A binder for this site on a MarR family transcriptional regulator from Actinomycetes has to cover a chemically mixed surface. Hydrophobic side chains and a short loop lie beside polar and acidic groups, so nonpolar surface must be buried without stranding charges or hydrogen-bonding partners.

Target sequence: MLQKNTTKRIGYWLLHLHQQFDAATGALLHEQRLTRRDWQILHALQIGLGSVAELDAAFAPFLVADGARTYQPIVDDFTARGWVESAGAALRLTAAGEAAHERAEALVNAHADDSLRGITEEEFLAANAVLAKISANIDTD

Starting binder sequence: MSKKAKKFKKTMKKLIEIFEEEAKKNGNEALLKLAKKIYKKAMKKLKTANDDEEAKIIEKARRDMLFILFLFFGS

Co-folded model of the target and the binder:
């Protein structure tokens, strides 16, 4: 068994990396006064979701974990910051909201790129392929 | 169309097919519509893109599509 002779099992690394990405994203976005979920909602608006109803549907699996029934409070915060404006239920980013999105996106993308420093594309794709195969094996059980 | 753009088109079409299947089973028409919009916008921009613009357009669309993948399957 491949994991039999290793210091750490794959499950350790999966949990550890998830926690590391979560903490790093939270820390780098803290200066922008954004949580990770705040960033995700801002990004969803920028790429084209246009209402709280659409946001709640798109993020429905995460509402319970966040202790929320809706993401209206996050949209209200963005509106108070001058980042979002509404016409009835329709939402759009203002110029300030687009600028805020661009700044946060640059930080997130730079961190993602830095985390892969010294890792070849071939290595990265091979790792993802192995994880996908393991996932497929588990699904057939 | 460049080799890079052809590979991108093929990959995005496969992802959209996966999203169509998931939306059919478990709903979330808004995410499917968004994925299709991202693809259409990227393909439109690629028509007039130089090489530097092409790389940026493809990278942004890939990141946005991975974000949608996370929303569909990341819970």
């Amino acid at each position: 068994m491949l994991q039999k002779n290793t210091t750490k099992r794959i499950g350790y690394w999966l949990l550890h990396l998830h926690q590391q990405f979560d903490a790093a994203t939270g820390a780098l976005l803290h200066e922008q006064r954004l949580t990770r979920r705040d960033w995700q909602i801002l990004h969803a608006l920028q790429i084209g979701l246009g209402s709280v109803a659409e946001l709640d549907a798109a993020f429905a699996p995460f509402l319970v974990a966040d202790g929320a029934r809706t993401y209206q409070p996050i949209v209200d915060d963005f509106t108070a910051r001058g980042w979002v404006e509404s016409a009835g239920a329709a939402l759009r980013l203002t110029a300030a909201g687009e600028a805020a999105h661009e700044r946060a996106e640059a930080l997130v993308n730079a961190h993602a790129d830095d985390s892969l420093r010294g890792i070849t594309e071939e290595e990265f794709l091979a790792a993802n392929a192995v994880l996908a195969k393991i996932s497929a094996n588990i699904d057939t059980d | 169309m460049s080799k890079k753009a052809k590979k991108f088109k093929k990959t995005m079409k496969k992802l959209i097919e996966i999203f169509e299947e998931e939306a059919k089973k478990n709903g979330n028409e808004a995410l499917l519509k968004l994925a299709k919009k991202i693809y259409k916008k990227a393909m439109k921009k690629l028509k007039t893109a130089n090489d530097d613009e092409e790389a940026k357009i493809i990278e942004k669309a890939r990141r946005d599509m991975l974000f949608i993948l996370f929303l569909f399957f990341g819970s």

The starting design is a 75-residue minibinder that faces the target mainly with its second and third helices. All structures and binding changes here are computed predictions, not measurements. Each mutant is made from the running best, initially the starting design, and compared with it.

L34W edits a leucine in binder helix 2 that rests against target Ile47, Gly48 and Leu49. Following this edit, the target is predicted to be bound far more weakly than by the running best. The tryptophan keeps only Leu49, and binder Asn28 loses its hydrogen bond to the backbone of target Ala57. The indole is probably too bulky to settle against this loop.

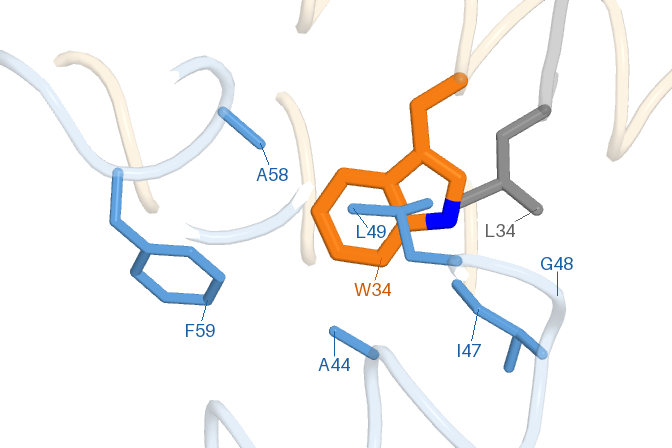
L34W near target Ile47, Gly48 and Leu49, with the old side chain gray, the new one orange and target residues blue, as in all close-ups. In every panel, a dashed line is a polar contact in that particular model; the text follows the consensus of the predictions, so the two can differ.

K60E reverses the charge of a helix 3 lysine that forms a salt bridge with target Glu105. The variant shows a loss of predicted affinity. The glutamate finds no steady partner, and presumably turns an attraction into a repulsion.

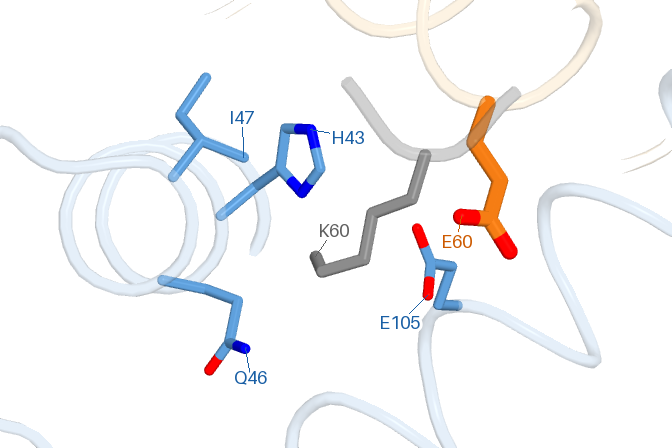
K60E with target His43, Gln46, Ile47 and Glu105.

L31F replaces a helix 2 leucine lying against target Ala58. Modelled target binding is diminished. The phenylalanine makes no lasting contact, although binder Lys37 gains a hydrogen bond to the backbone of target Gly48. A rigid ring may fit poorly where leucine sits.

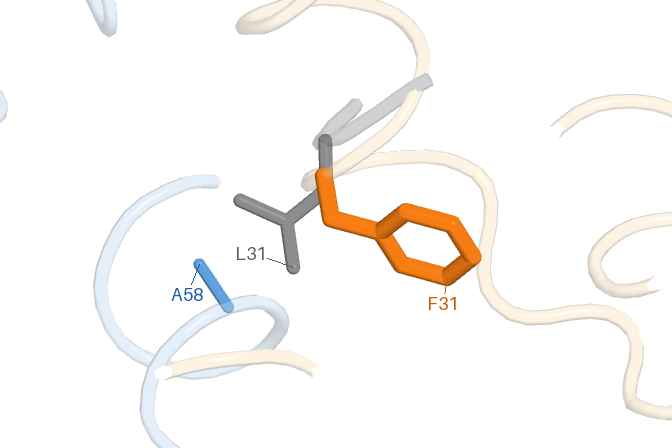
L31F with target Ala58.

L31M puts a flexible chain at the same contact with target Ala58. The computed verdict is an impaired binder. Methionine keeps Ala58 and also reaches target Leu49, but binder Asn28 loses its backbone hydrogen bond and binder Ser75 leaves target Pro61. The extra reach may come at the cost of how the binder is seated.

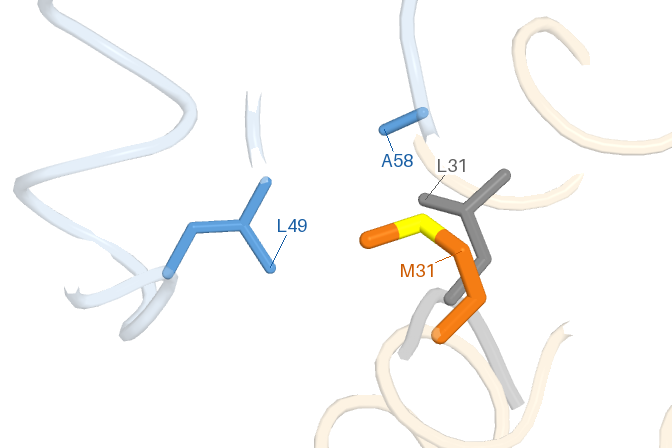
L31M with target Leu49 and Ala58.

F70T shrinks a helix 3 phenylalanine that touches target Phe62. If tested, it should come out about level with the running best. Threonine only grazes Phe62, and binder Ser75 loses target Pro61, so these contacts seem to contribute little. The phenylalanine stays.

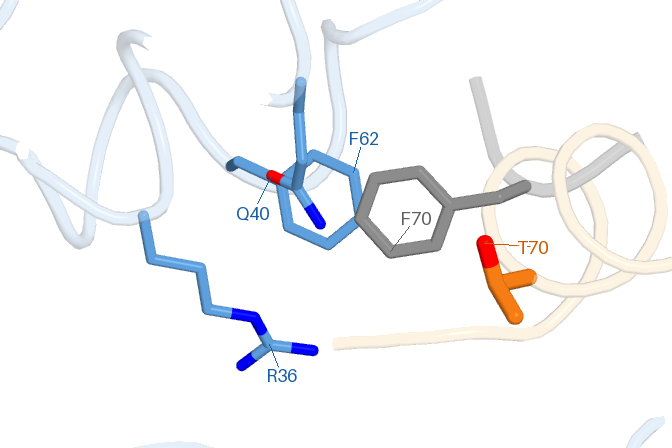
F70T with target Arg36, Gln40 and Phe62.

L34K/F67A/L71V changes the leucine on the target's loop and two helix 3 residues: Phe67, which lies across target Gln40, His43, Ala44 and Ile47, and Leu71, which meets target Phe59. With these edits, binding is expected to be far weaker. No reliable placement of the binder emerges. Removing so much nonpolar surface is a plausible cause, but the blame cannot be divided.

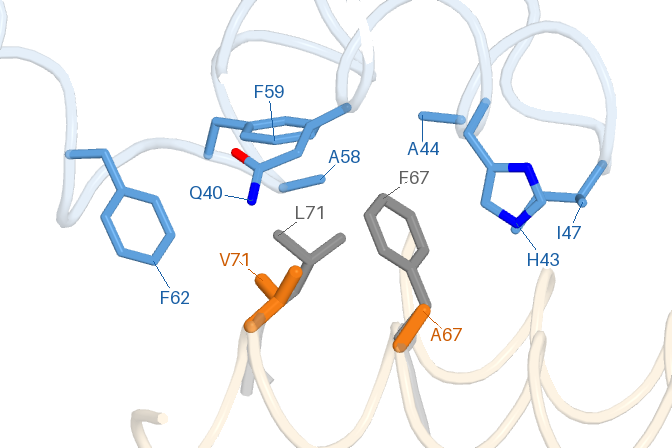
F67A and L71V laid onto the earlier design's pose, near target Gln40, His43, Ile47 and Phe59.

N28E/L34T/L71V alters the loop asparagine bonded to the backbone of target Ala57, along with the leucines on the target's loop and Phe59. Predicted affinity falls. Glu28 bonds to the backbone of target Ala58 instead, Thr34 keeps Ile47 and Leu49 but misses Gly48, and Val71 touches Ala58 and Phe59. Other contacts shift too, with binder Phe70 leaving target Phe62. The shorter side chains may seat the binder differently, though no edit is isolated.

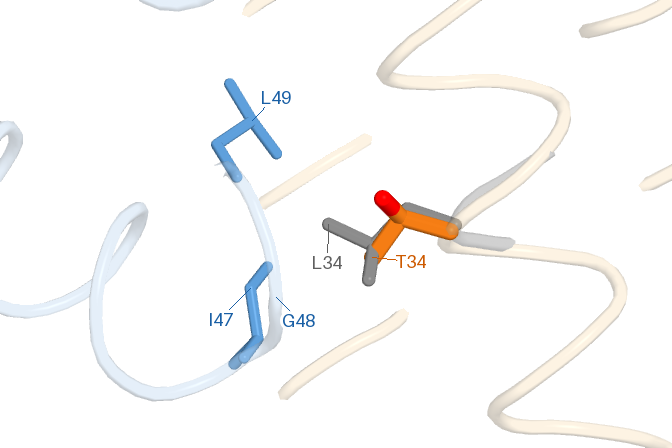
L34T with target Ile47, Gly48 and Leu49, the old binder laid onto the new pose.

I38Y/F67I/L71F swaps a helix 2 isoleucine that grazes target Ile47, the phenylalanine over target Gln40, His43, Ala44 and Ile47, and the leucine against target Phe59. Computed binding is greatly diminished. The complex has no dependable predicted arrangement, so contacts cannot show which edit is responsible.

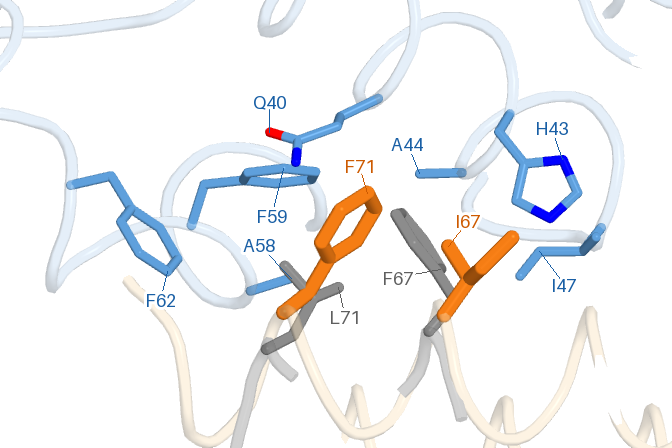
L71F and F67I laid onto the earlier design's pose, near target Gln40, Ile47, Phe59 and Phe62.

F67I alone replaces the ring spanning target Gln40, His43, Ala44 and Ile47. The prediction is a severely impaired binder, again without a trustworthy pose. Isoleucine is hydrophobic too, so the ring's broad, flat shape is probably what this patch needs. Losing Phe67 could by itself account for both triple mutants that remove it.

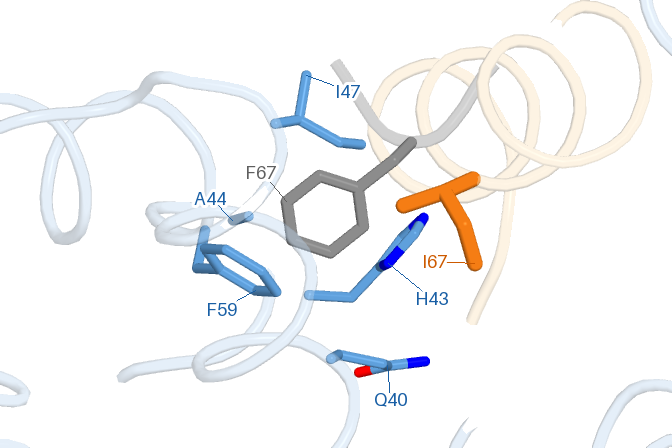
F67I with target Gln40, His43, Ala44, Ile47 and Phe59.

E59K reverses the charge of a helix 3 glutamate with no steady target contact. It is expected to come out ahead, and becomes the running best. Binder Lys59 forms a salt bridge with target Asp113, while binder Arg63 gives up its earlier hydrogen bond to target Asn109. Presenting a positive charge to an acidic surface likely explains the gain.

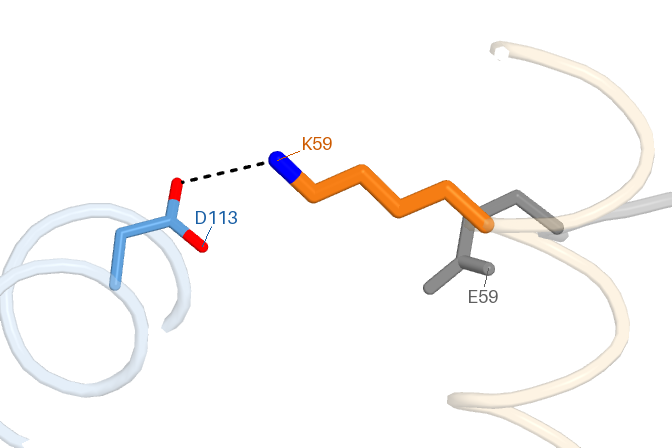
E59K with target Asp113.

R63S shortens a helix 3 arginine that, in the running best, lies against target Asn109, bonds to its backbone and pairs with target Asp113. After this edit, predicted binding is far weaker. Serine holds none of these contacts, presumably lacking both the reach and the charge, and binder Lys59 does not appear to compensate.

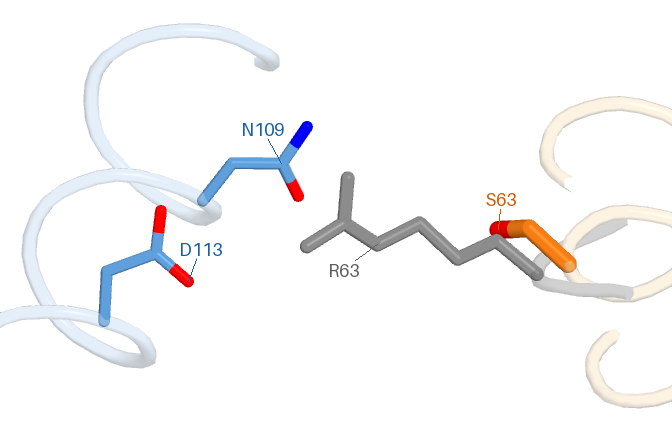
R63S with target Asn109 and Asp113.

A30V/K41R/S75K changes a helix 2 alanine against target Glu54, a helix 2 lysine with no steady partner, and the terminal serine beside target Pro61. The variant gains predicted affinity, and all three edits are carried forward with E59K. Val30 touches target Leu49, Glu54 and Ala57, Arg41 bonds to the backbone of target Ile47, and Lys75 has no lasting contact. Binder Ile38, Lys60 and Leu71 pick up target Ile47, Gln46 and Phe62 respectively, while binder Phe70 leaves target Gln40. Fuller packing and the added hydrogen bonds may help, but no single edit can be credited.

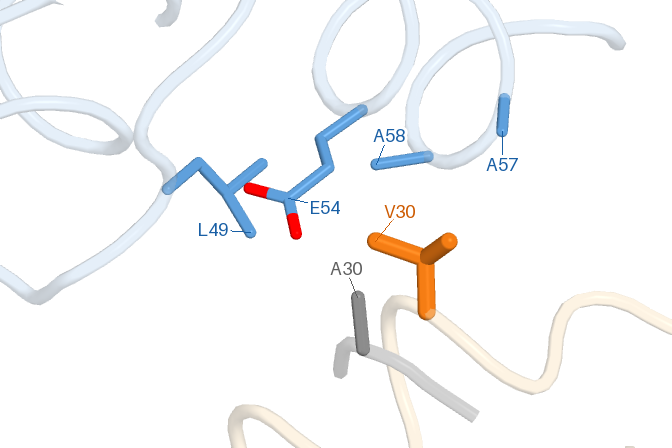
A30V with target Leu49, Glu54, Ala57 and Ala58.

L34V/F70T/L71I puts β-branched residues in place of the leucine on the target's loop, the ring on target Phe62, and the leucine now meeting target Phe59 and Phe62. Modelled binding is diminished. Val34 misses Gly48, Thr70 only brushes Phe62, Ile71 keeps both rings, and binder Val30 loses target Ala57. Since F70T was about neutral earlier, suspicion falls on the leucine replacements.

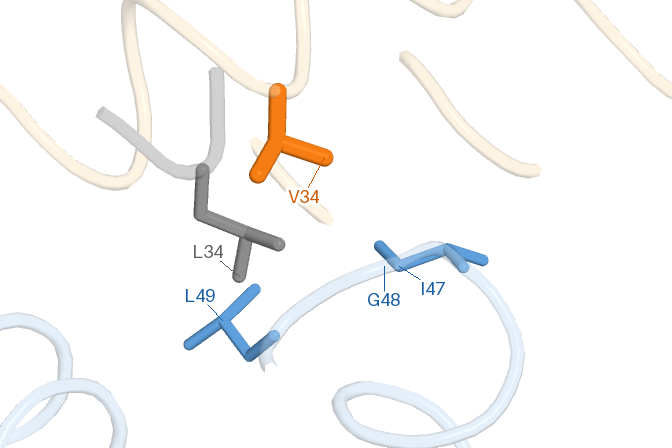
L34V with target Ile47, Gly48 and Leu49.

R41N/F70Y/L71F edits the arginine bonded to the backbone of target Ile47 and the two residues covering target Phe59 and Phe62. The computed verdict is a much poorer binder. Asn41 has no steady contact, Tyr70 keeps Phe62, and Phe71 adds target Gln40 to both rings, while binder Val30 loses target Ala57. The lost hydrogen bond or crowding by larger side chains could be responsible.

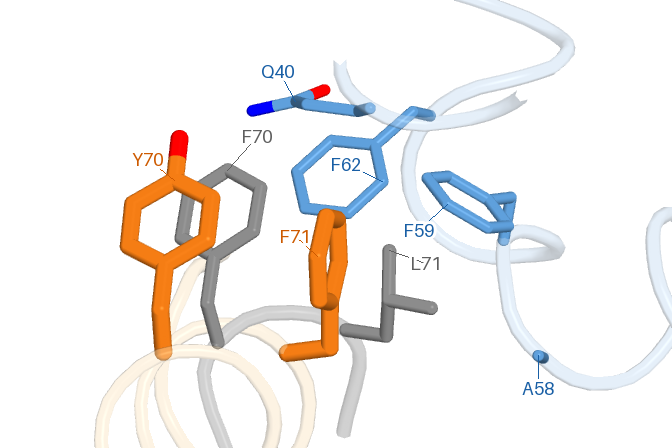
L71F and F70Y with target Gln40, Ala58, Phe59 and Phe62.

F19L/K33N/G74A changes residues in helix 1, helix 2 and the tail, none in steady contact with the target. It should come out roughly level with the running best and is not kept. Ala74 reaches target Pro61 and Phe62, while binder Asn28 loses its hydrogen bond, by now to the backbone of target Ala58. These changes may cancel, or both may be minor.

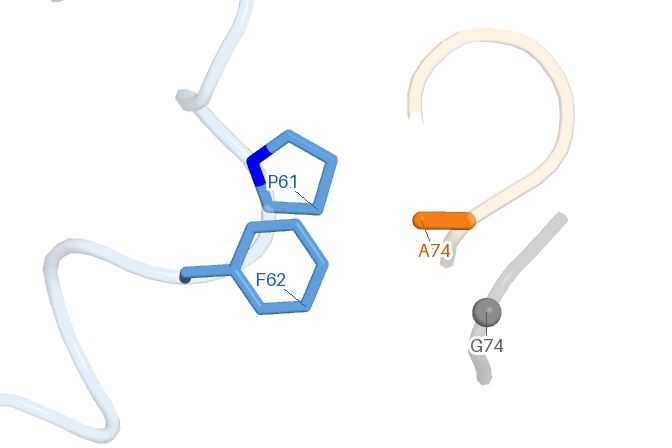
G74A with target Pro61 and Phe62.

F72M replaces a helix 3 phenylalanine with no regular target contact. Predicted binding is about the same, and the edit is not kept. Methionine likewise stays clear of the target. Binder Asn28 again loses its bond to target Ala58, suggesting that this bond is dispensable.

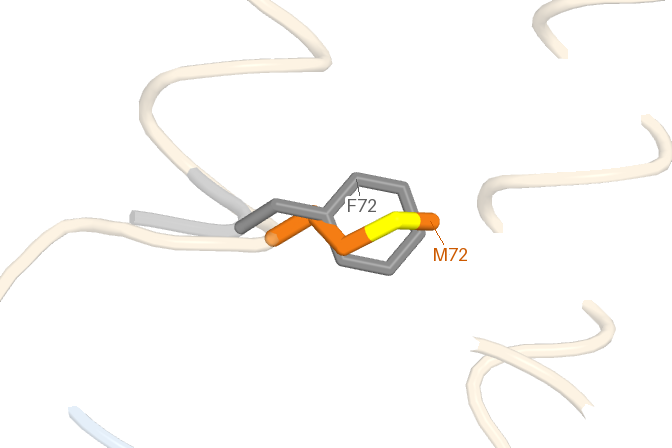
F72M, with no target residue close enough to be drawn.

L31E puts a charge in place of the leucine against target Ala58. Predicted affinity drops. The glutamate still touches Ala58 and binder Phe70 regains target Gln40, but binder Asn28, Val30 and Lys60 lose target Ala58, Ala57 and Gln46 respectively. A carboxylate probably suits this nonpolar spot poorly, and the failure of phenylalanine and methionine suggests that shape matters too.

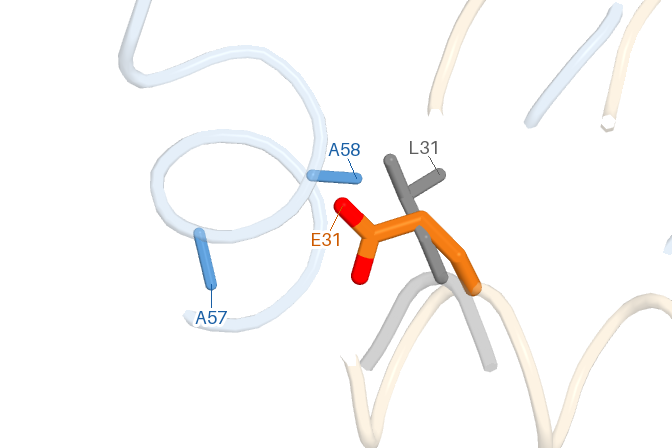
L31E with target Ala57 and Ala58.

The overall best is A30V/K41R/E59K/S75K, which has a confidently modelled interface and is predicted to bind far better than the starting design.

Final binder sequence: MSKKAKKFKKTMKKLIEIFEEEAKKNGNEVLLKLAKKIYKRAMKKLKTANDDEEAKIIKKARRDMLFILFLFFGK

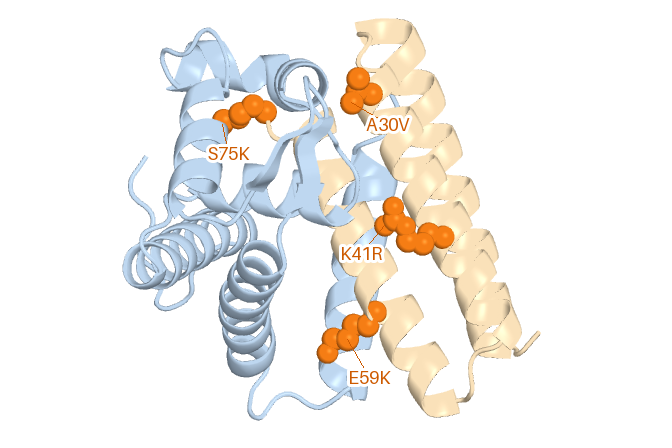
The final complex, with the target pale blue, the binder pale orange and side chains that differ from the start as orange spheres.

For this target, the predictions favor a closely fitted hydrophobic center flanked by positive charge. On the binder, they favor phenylalanine at 67 over the target's Gln40, His43, Ala44 and Ile47, leucine at 34 against its Ile47–Leu49 stretch, and leucine at 31 against its Ala58. Leucine at 71 covers target Phe59 and Phe62, though it is only ever changed alongside other positions. Binder Lys59, Lys60 and Arg63 suit the target's polar face of Glu105, Asn109 and Asp113. Binder Val30 and Arg41 add packing and a backbone hydrogen bond, but are supported only as a set with Lys75. Positions 70 and 72 appear more tolerant. The predictions argue against bulky rings at 31 or 34, acids at 31, 59 or 60, a short side chain at 63, and giving up the ring at 67.